# Reading a minibinder interface on a magnesium transporter

The surface covered by this binder is mostly helical, with aromatic and aliphatic side chains lying among acidic groups and a few basic ones. It belongs to a magnesium transporter from Oscillospiraceae, and the sequence used here may be just one domain of that protein.

Target sequence: MVNEQKILEIIEKRRKAHPQDPQKEKLFWFPLRDALGDNEQDALFYLNNIDDDKAVFFSEIYEDVIERFPSNEMENIFKDIIDRAREYMITNDVFE

The 85-residue minibinder meets it with two helices and the loop between them.

Starting design: MEIDEEEDEEEIKKIIRRLFKAIRFFIDFIRARPGRRRTRELYIEIIEELAERLFFLIFELYSKSEKEKKADLIKEVIELLELLQ

A model of the two together, with the target as the first chain:
Amino acid sequence: MVNEQKILEIIEKRRKAHPQDPQKEKLFWFPLRDALGDNEQDALFYLNNIDDDKAVFFSEIYEDVIERFPSNEMENIFKDIIDRAREYMITNDVFE
Amino acid sequence: MEIDEEEDEEEIKKIIRRLFKAIRFFIDFIRARPGRRRTRELYIEIIEELAERLFFLIFELYSKSEKEKKADLIKEVIELLELLQ
């Protein structure tokens, strides 16, 4: 089951973190991946319904999620997530 | 994008700053996760695209700027490039 409360907490901490924090993997990336839970269908549903702001943060864990849920559907969602993250950062101030 | 000259200068500068910050985000990832090879390959392509857009906008702004403002614009760009290190 996707832990949406934990996802929001992690994202807010990531947004405030120093850009070069050496602990990003331990504090943000692995916990964010784990917050998607164990069920691929639940993760796919959640990821298909995130907004562009969240896409910025999920773009960083593309390979972590693919390692856990290796499927064409997940590859396609992350292709979209990475495109959305790029465009959102051009038009918005994400980390300020 | 509908741009009037004076309002446009400040909006173009906002876009330039966001492009620098976006490029920084992708570079910071590559430095932190050198083993994430598939993501790194995608991010390098994104960085190249963003850098082309960035240089195009800087050139457009510089070409249209009054002579007195050109030195200030160059200084601003140099400061942003130092930030990418």

All structures and binding outcomes here are predictions, with no measurements behind them. Each step makes one or two mutations in the current lead, the best binder so far, beginning with the starting design.

## Contacts along both helices

Step 1. What happens when T39V and R53Y alter helix 2? Binder Thr39 hydrogen bonds to target Glu63 through both side chain and backbone, while binder Arg53 rests against target Ile90.

Result: The pair is predicted to be strongly deleterious. Val39 touches target Tyr62 and Glu63 without the hydrogen bonds, and Tyr53 hardly reaches target Ile90. Valine resembles threonine in shape but lacks its hydroxyl, a plausible cost, although this step cannot separate the mutations.

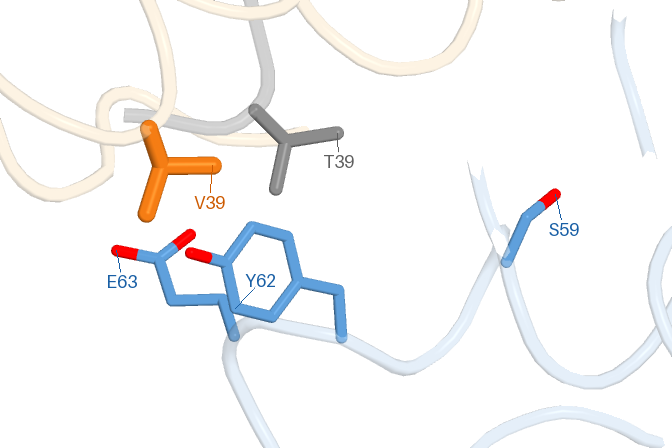
T39V near target Ser59, Tyr62 and Glu63, with the old side chain gray, the new one orange and target residues blue. Throughout, dashed lines are the polar contacts of just the one model drawn; the discussion ignores those that don't recur across predictions.

Step 2. How does helix 1 respond to F26E and R31Q? Binder Phe26 lies against target Arg86, and binder Arg31 only grazes target Gln20.

Result: This variant is predicted to bind far worse. Glu26 merely brushes target Met89, and Gln31 has no lasting partner. The glutamate forms no salt bridge with target Arg86, so it may give up the ring's packing for nothing, though R31Q could contribute.

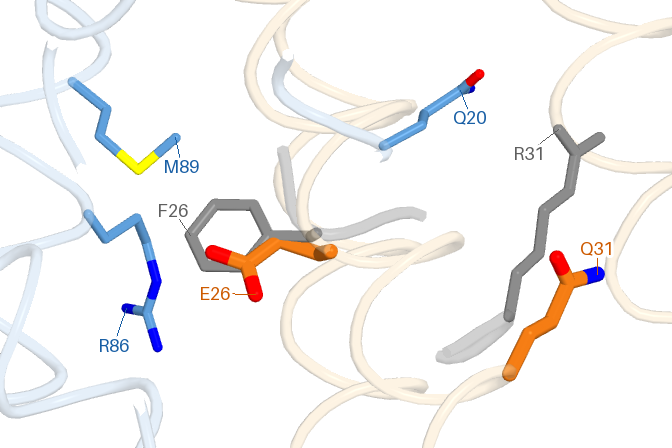
F26E and R31Q with target Gln20, Arg86 and Met89.

Step 3. What do F25Y and R37M do together? Phe25, on binder helix 1, nestles among target Val56, Glu60, Met89 and Phe95. Arg37, on binder helix 2, hydrogen bonds to target Glu63 through its backbone.

Result: The combination is predicted to be deleterious. Met37 preserves the backbone bond, while Tyr25 hydrogen bonds to target Glu60 but leaves Val56. The added hydroxyl may shift the ring out of a snug fit, but either mutation could be responsible.

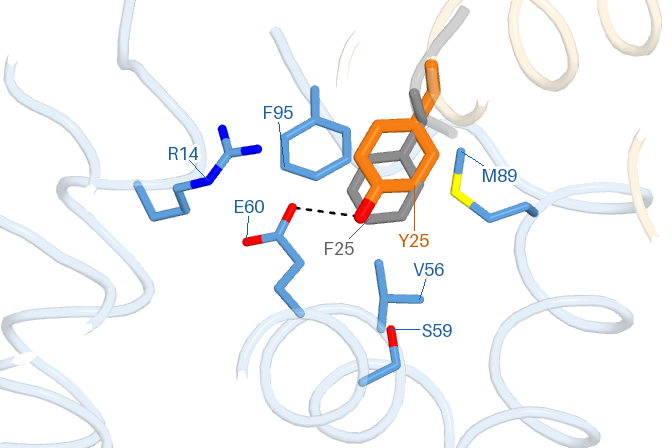
F25Y among target Val56, Glu60, Met89 and Phe95.

## The loop and its neighbours

Step 4. What does a side chain bring to the loop in G35L? Binder Gly35 has no consistent contact with the target.

Result: The mutant is predicted to bind worse. Leu35 reaches target Glu63, but binder Arg36 loses its salt bridges to target Asp64 and Glu67. Replacing a flexible glycine may reshape the loop at a cost that the new contact does not repay in this design.

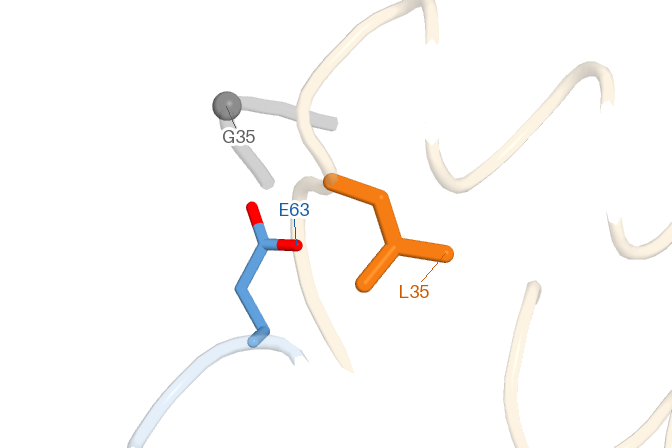
G35L beside target Glu63, with the old binder laid onto the new pose.

Step 5. What follows from R18E and R33L? Arg18, on binder helix 1, lies along target Ile90, Thr91 and Asn92, bonds to the Thr91 backbone and pairs with Asp93. Arg33, in the binder loop, contacts target Trp29, forms salt bridges with Glu25 and Asp64, and bonds to the Glu60 backbone.

Result: The predicted effect is strongly deleterious. The binder cannot be placed reliably, so there are no new contacts to interpret. Removing positive charges and adding a negative one probably suits this acidic surface poorly, but each mutation's share is unknown.

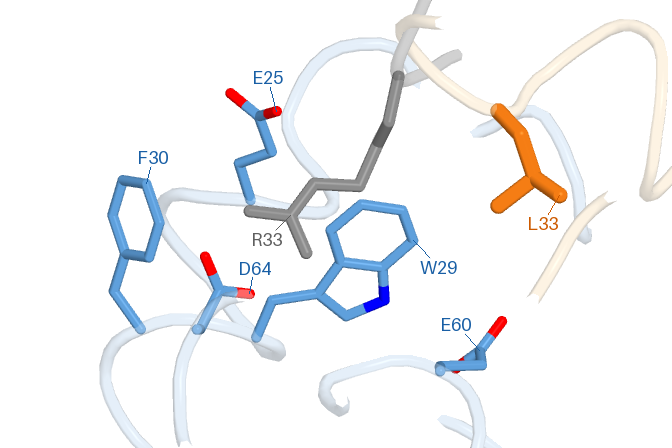
R33L with target Glu25, Trp29, Glu60 and Asp64.

Step 6. How does G35L fare alongside L42T? Binder Gly35 has no regular partner, while Leu42, on binder helix 2, leans on target Tyr62.

Result: The pair is predicted to be beneficial, and both mutations enter the current lead. Leu35 again meets target Glu63, and Thr42 touches target Ile82 as well as Tyr62. Binder Asp28 also gains a salt bridge to target Lys24. Since G35L alone is unfavorable, L42T appears to make the difference, perhaps because a shorter side chain seats the helix better. Whether it needs Leu35 is untested.

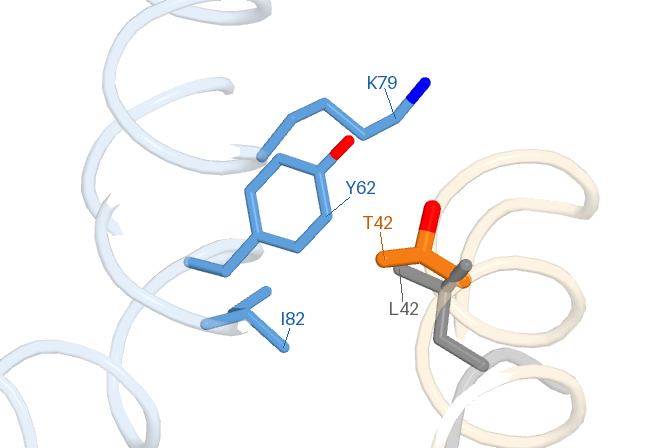
L42T with target Tyr62, Lys79 and Ile82.

Step 7. What does R38Y change near the start of helix 2? Binder Arg38 forms a salt bridge with target Glu75 but also sits near the positive target Lys79.

Result: The mutation is predicted to be neutral and is not kept. Tyr38 lies against both target residues and hydrogen bonds to Lys79. That bond and the relief from repulsion may offset the lost salt bridge.

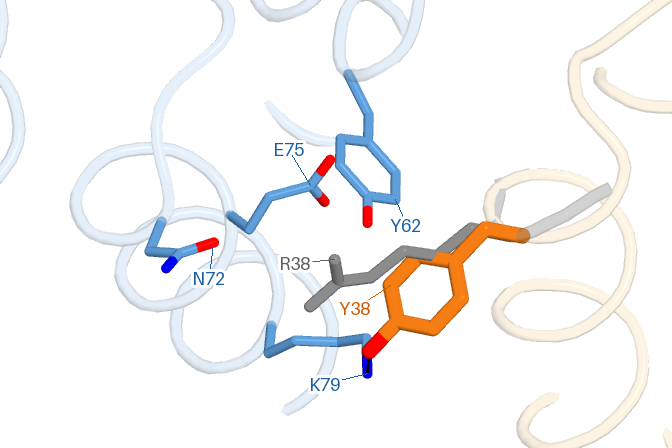
R38Y near target Tyr62, Asn72, Glu75 and Lys79.

## Around target Met89 and Arg86

Step 8. What does F25Y do by itself? In the current lead, binder Phe25 still sits among target Val56, Glu60, Met89 and Phe95.

Result: With this single change, the design is predicted to bind far worse. Tyr25 again gains a hydrogen bond to target Glu60 and loses Val56. Farther along helix 1, binder Phe29 leaves target Ser59 and binder Ala32 leaves target Trp29. The site seems to fit an unsubstituted ring, with the hydroxyl disturbing more than its bond is worth.

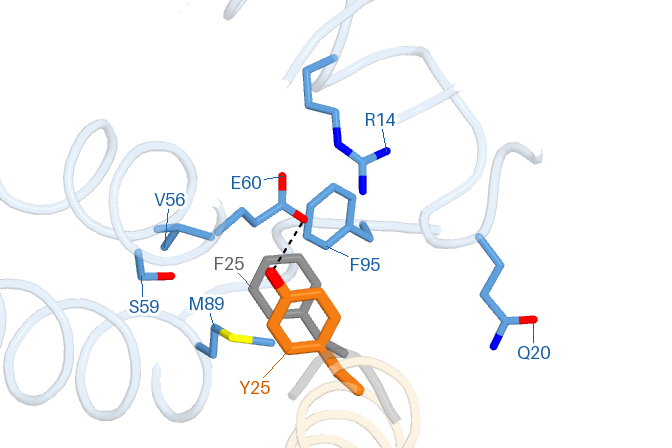
F25Y with target Val56, Ser59, Glu60, Met89 and Phe95.

Step 9. How does a small polar residue fare in I46S? Ile46, on binder helix 2, presses against target Ile82 and Arg86.

Result: The serine variant is predicted to bind better and becomes the current lead. Ser46 hydrogen bonds to target Arg86, and binder Phe26 now reaches target Ile82. A likely reading is that serine gives the arginine a polar partner while leaving room for the ring to take over the hydrophobic contact.

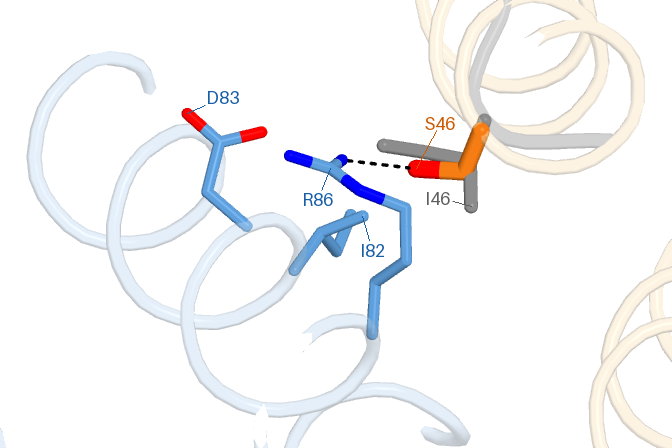
I46S beside target Ile82, Asp83 and Arg86.

Step 10. What comes of removing a charge with E49T? Glu49, on binder helix 2, makes a salt bridge with target Arg86 but lies near the negative target Glu87.

Result: Predicted binding is about the same, so the current lead stands. Thr49 still touches target Arg86. Attraction and repulsion disappear together, and the effects may roughly cancel.

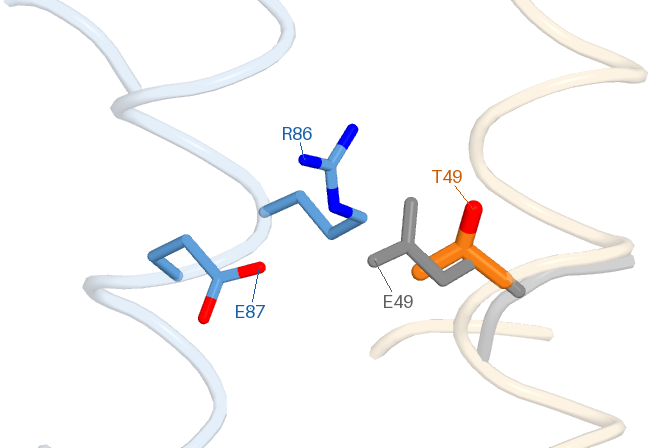
E49T with target Arg86 and Glu87.

## Toward target Ile90

Step 11. What about I47V with R53Y, both on helix 2? Binder Ile47 has no persistent target contact. Binder Arg53 touches target Ile90 and pairs with Glu87, close to the like-charged Arg86.

Result: Together they are predicted to be neutral, and neither is retained. Val47 stays off the target, while Tyr53 keeps the contact with target Ile90. Once more, a salt bridge and a repulsion vanish together. This tolerance points toward T39V as the problem in step 1, although the lead has since changed.

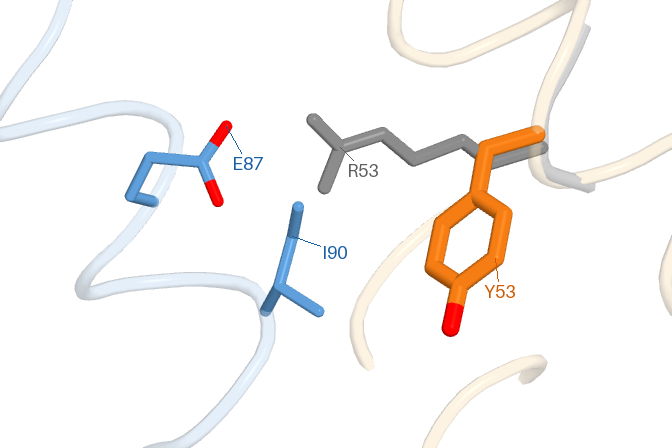
R53Y next to target Glu87 and Ile90.

Step 12. Does F56K alter the picture? Binder Phe56, farther along helix 2, makes no sustained contact with the target.

Result: The swap is predicted to be neutral and is set aside. Lys56 finds no partner either, which probably explains why such different chemistry matters so little.

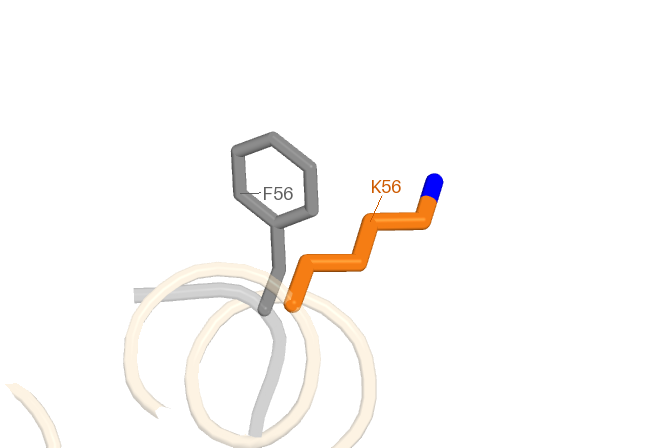
F56K, with no target residue close enough to draw.

Step 13. How do R18L and I30V affect helix 1? Binder Arg18 covers target Ile90 through Asn92, with a bond to the Thr91 backbone and a salt bridge to Asp93. Binder Ile30 has no regular target partner.

Result: The variant is predicted to bind about as well as the current lead, which stays. Leu18 covers target Ile90 through Asp93, and Val30 remains uninvolved. Binder Lys21 picks up a salt bridge to target Asp93 and a bond to the Phe95 backbone, which may compensate for the missing arginine.

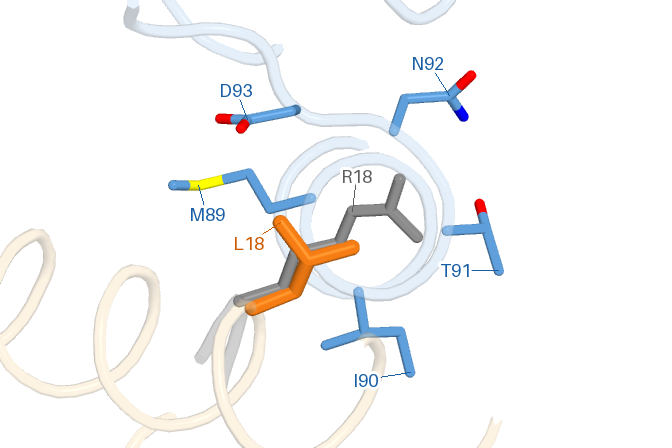
R18L along target Met89, Ile90, Thr91, Asn92 and Asp93.

## Around target Trp29 and Glu63

Step 14. What happens with F29N and S46D? Phe29, on binder helix 1, contacts target Trp29, Ser59 and Glu60, while binder Ser46 hydrogen bonds to target Arg86.

Result: The net effect is predicted to be neutral, and the pair is not adopted. Asn29 keeps only target Trp29. Asp46 forms a salt bridge with target Arg86 but approaches the negative Asp83, and binder Glu49 loses its own bridge to that arginine. Gains may balance losses, so neither mutation is necessarily neutral alone.

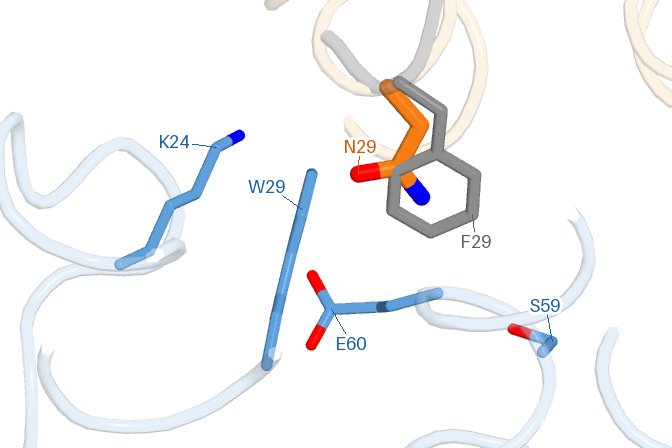
F29N with target Lys24, Trp29, Ser59 and Glu60.

Step 15. How does the loop take R33P and L35E? Binder Arg33 lies against target Trp29 and pairs with Asp64, and binder Leu35 touches target Glu63.

Result: This design is predicted to bind far worse. Neither new residue stays in touch with the target, and several helix 1 contacts go too. Proline may distort the loop as it removes the salt bridge, and glutamate may be repelled by the acidic patch. Either or both could explain the drop.

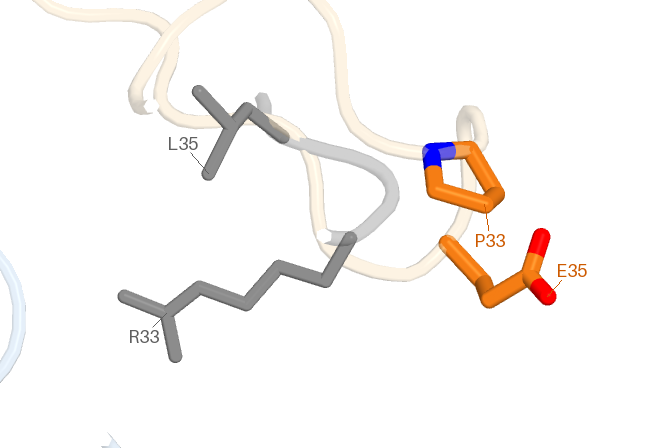
R33P and L35E, with the old binder laid onto the new pose and no target residue close enough to draw.

Step 16. What do R24L and F29Y bring to helix 1? Binder Arg24 rests on target Gln20, and binder Phe29 spans target Trp29, Ser59 and Glu60.

Result: They are predicted to be deleterious. Leu24 only skims target Gln20, while Tyr29 bonds to the target Glu60 backbone but no longer touches Ser59. The F29N variant also gives up Ser59 without an overall penalty, so that loss is an incomplete explanation, and the cause remains unresolved.

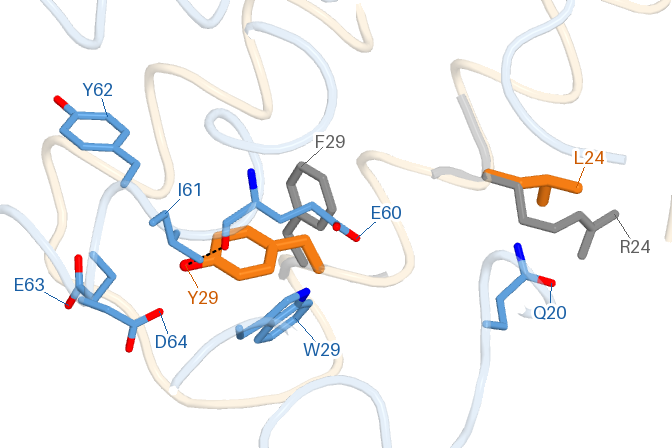
F29Y and R24L with target Gln20, Trp29 and Glu60 through Asp64.

Step 17. Where do D28A and T39Y take the design? Asp28, on binder helix 1, touches target Gln20. Binder Thr39 fits against target Tyr62 and Glu63 and hydrogen bonds to the latter.

Result: A strongly deleterious effect is predicted. Ala28 scarcely reaches target Gln20 or Lys24. Tyr39 extends to target Ile66 but lacks the Glu63 hydrogen bond, and binder Arg36 loses its backbone bond and packing with that glutamate. Together with step 1, this suggests that threonine's short, polar side chain matters, though neither step isolates it.

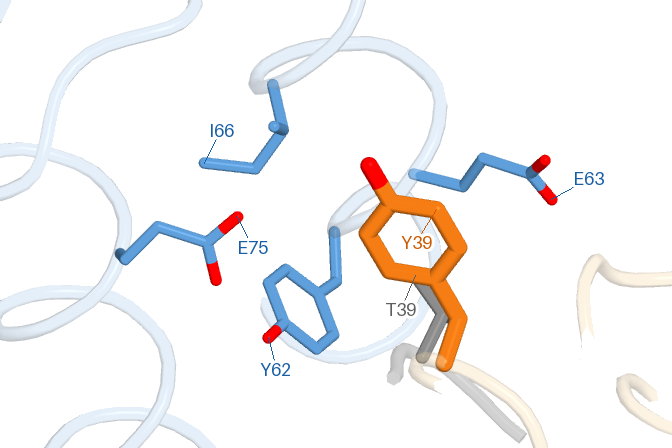
T39Y among target Tyr62, Glu63, Ile66 and Glu75.

## Opposite target Arg86 and Glu75

Step 18. What is the effect of F26I with E49D? Binder Phe26 lies against target Ile82 and Arg86, and binder Glu49 pairs with that same arginine.

Result: The double mutant is predicted to bind worse. Ile26 contacts target Met89 instead, while Asp49 preserves both the salt bridge and the closeness to target Glu87. Because position 49 tolerates threonine, losing the aromatic ring is the likelier cause, a reading that also fits step 2.

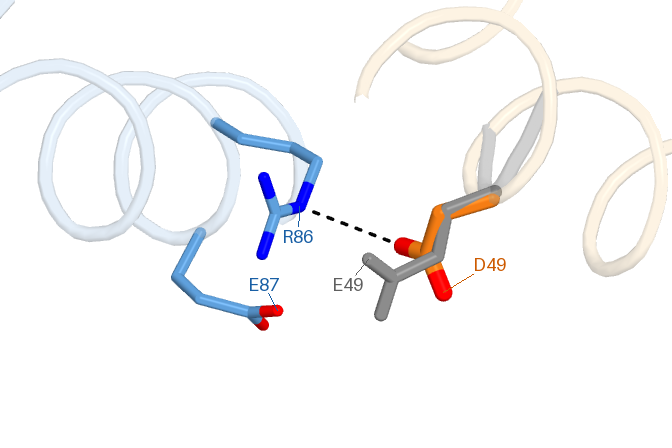
E49D beside target Arg86 and Glu87.

Step 19. How do A32V and the charge reversal R38E play out? Ala32, on binder helix 1, touches target Trp29, and binder Arg38 forms a salt bridge with target Glu75.

Result: The pair is predicted to be neutral, leaving the current lead in place. Val32 maintains contact with target Trp29, while Glu38 puts a negative charge near target Glu75. The contacts do not explain why this is tolerated, but step 7 also suggests that the salt bridge is dispensable.

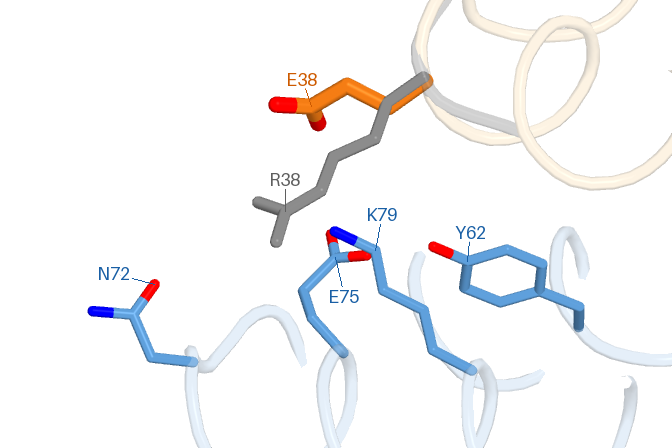
R38E near target Tyr62, Asn72, Glu75 and Lys79.

## The whole interface

The best design overall comes from step 9. It carries G35L, L42T and I46S, has a confidently modelled interface, and is predicted to bind better than the starting design.

Final sequence: MEIDEEEDEEEIKKIIRRLFKAIRFFIDFIRARPLRRRTRETYIESIEELAERLFFLIFELYSKSEKEKKADLIKEVIELLELLQ

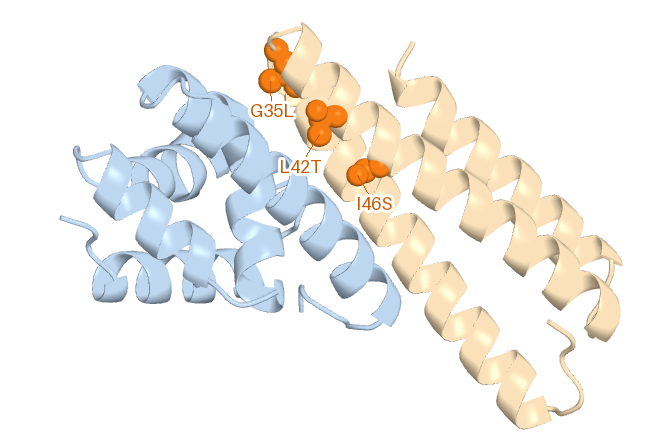
The final complex, with the target pale blue, the binder pale orange and side chains that differ from the start as orange spheres.

On binder helix 1, the predictions favor phenylalanine at position 25, against target Val56, Glu60, Met89 and Phe95, and probably at position 26, against target Ile82 and Arg86. On helix 2 they favor small polar side chains: threonine at 42 beside target Tyr62 and Ile82, serine at 46 for target Arg86 and, on the evidence of paired mutations, threonine at 39 for target Glu63. Paired mutations also support keeping binder Arg33 against target Trp29 and Asp64. Binder Leu35 is carried along but is unfavorable alone.

There is more freedom at binder positions 18, 38, 49 and 53, where some variants give up a salt bridge with little change in predicted binding. The predictions argue against tyrosine at 25 and, less directly, against removing the ring at 26, placing valine or tyrosine at 39, replacing Arg33, or adding glutamate at 18 or 35 near the target's acidic groups.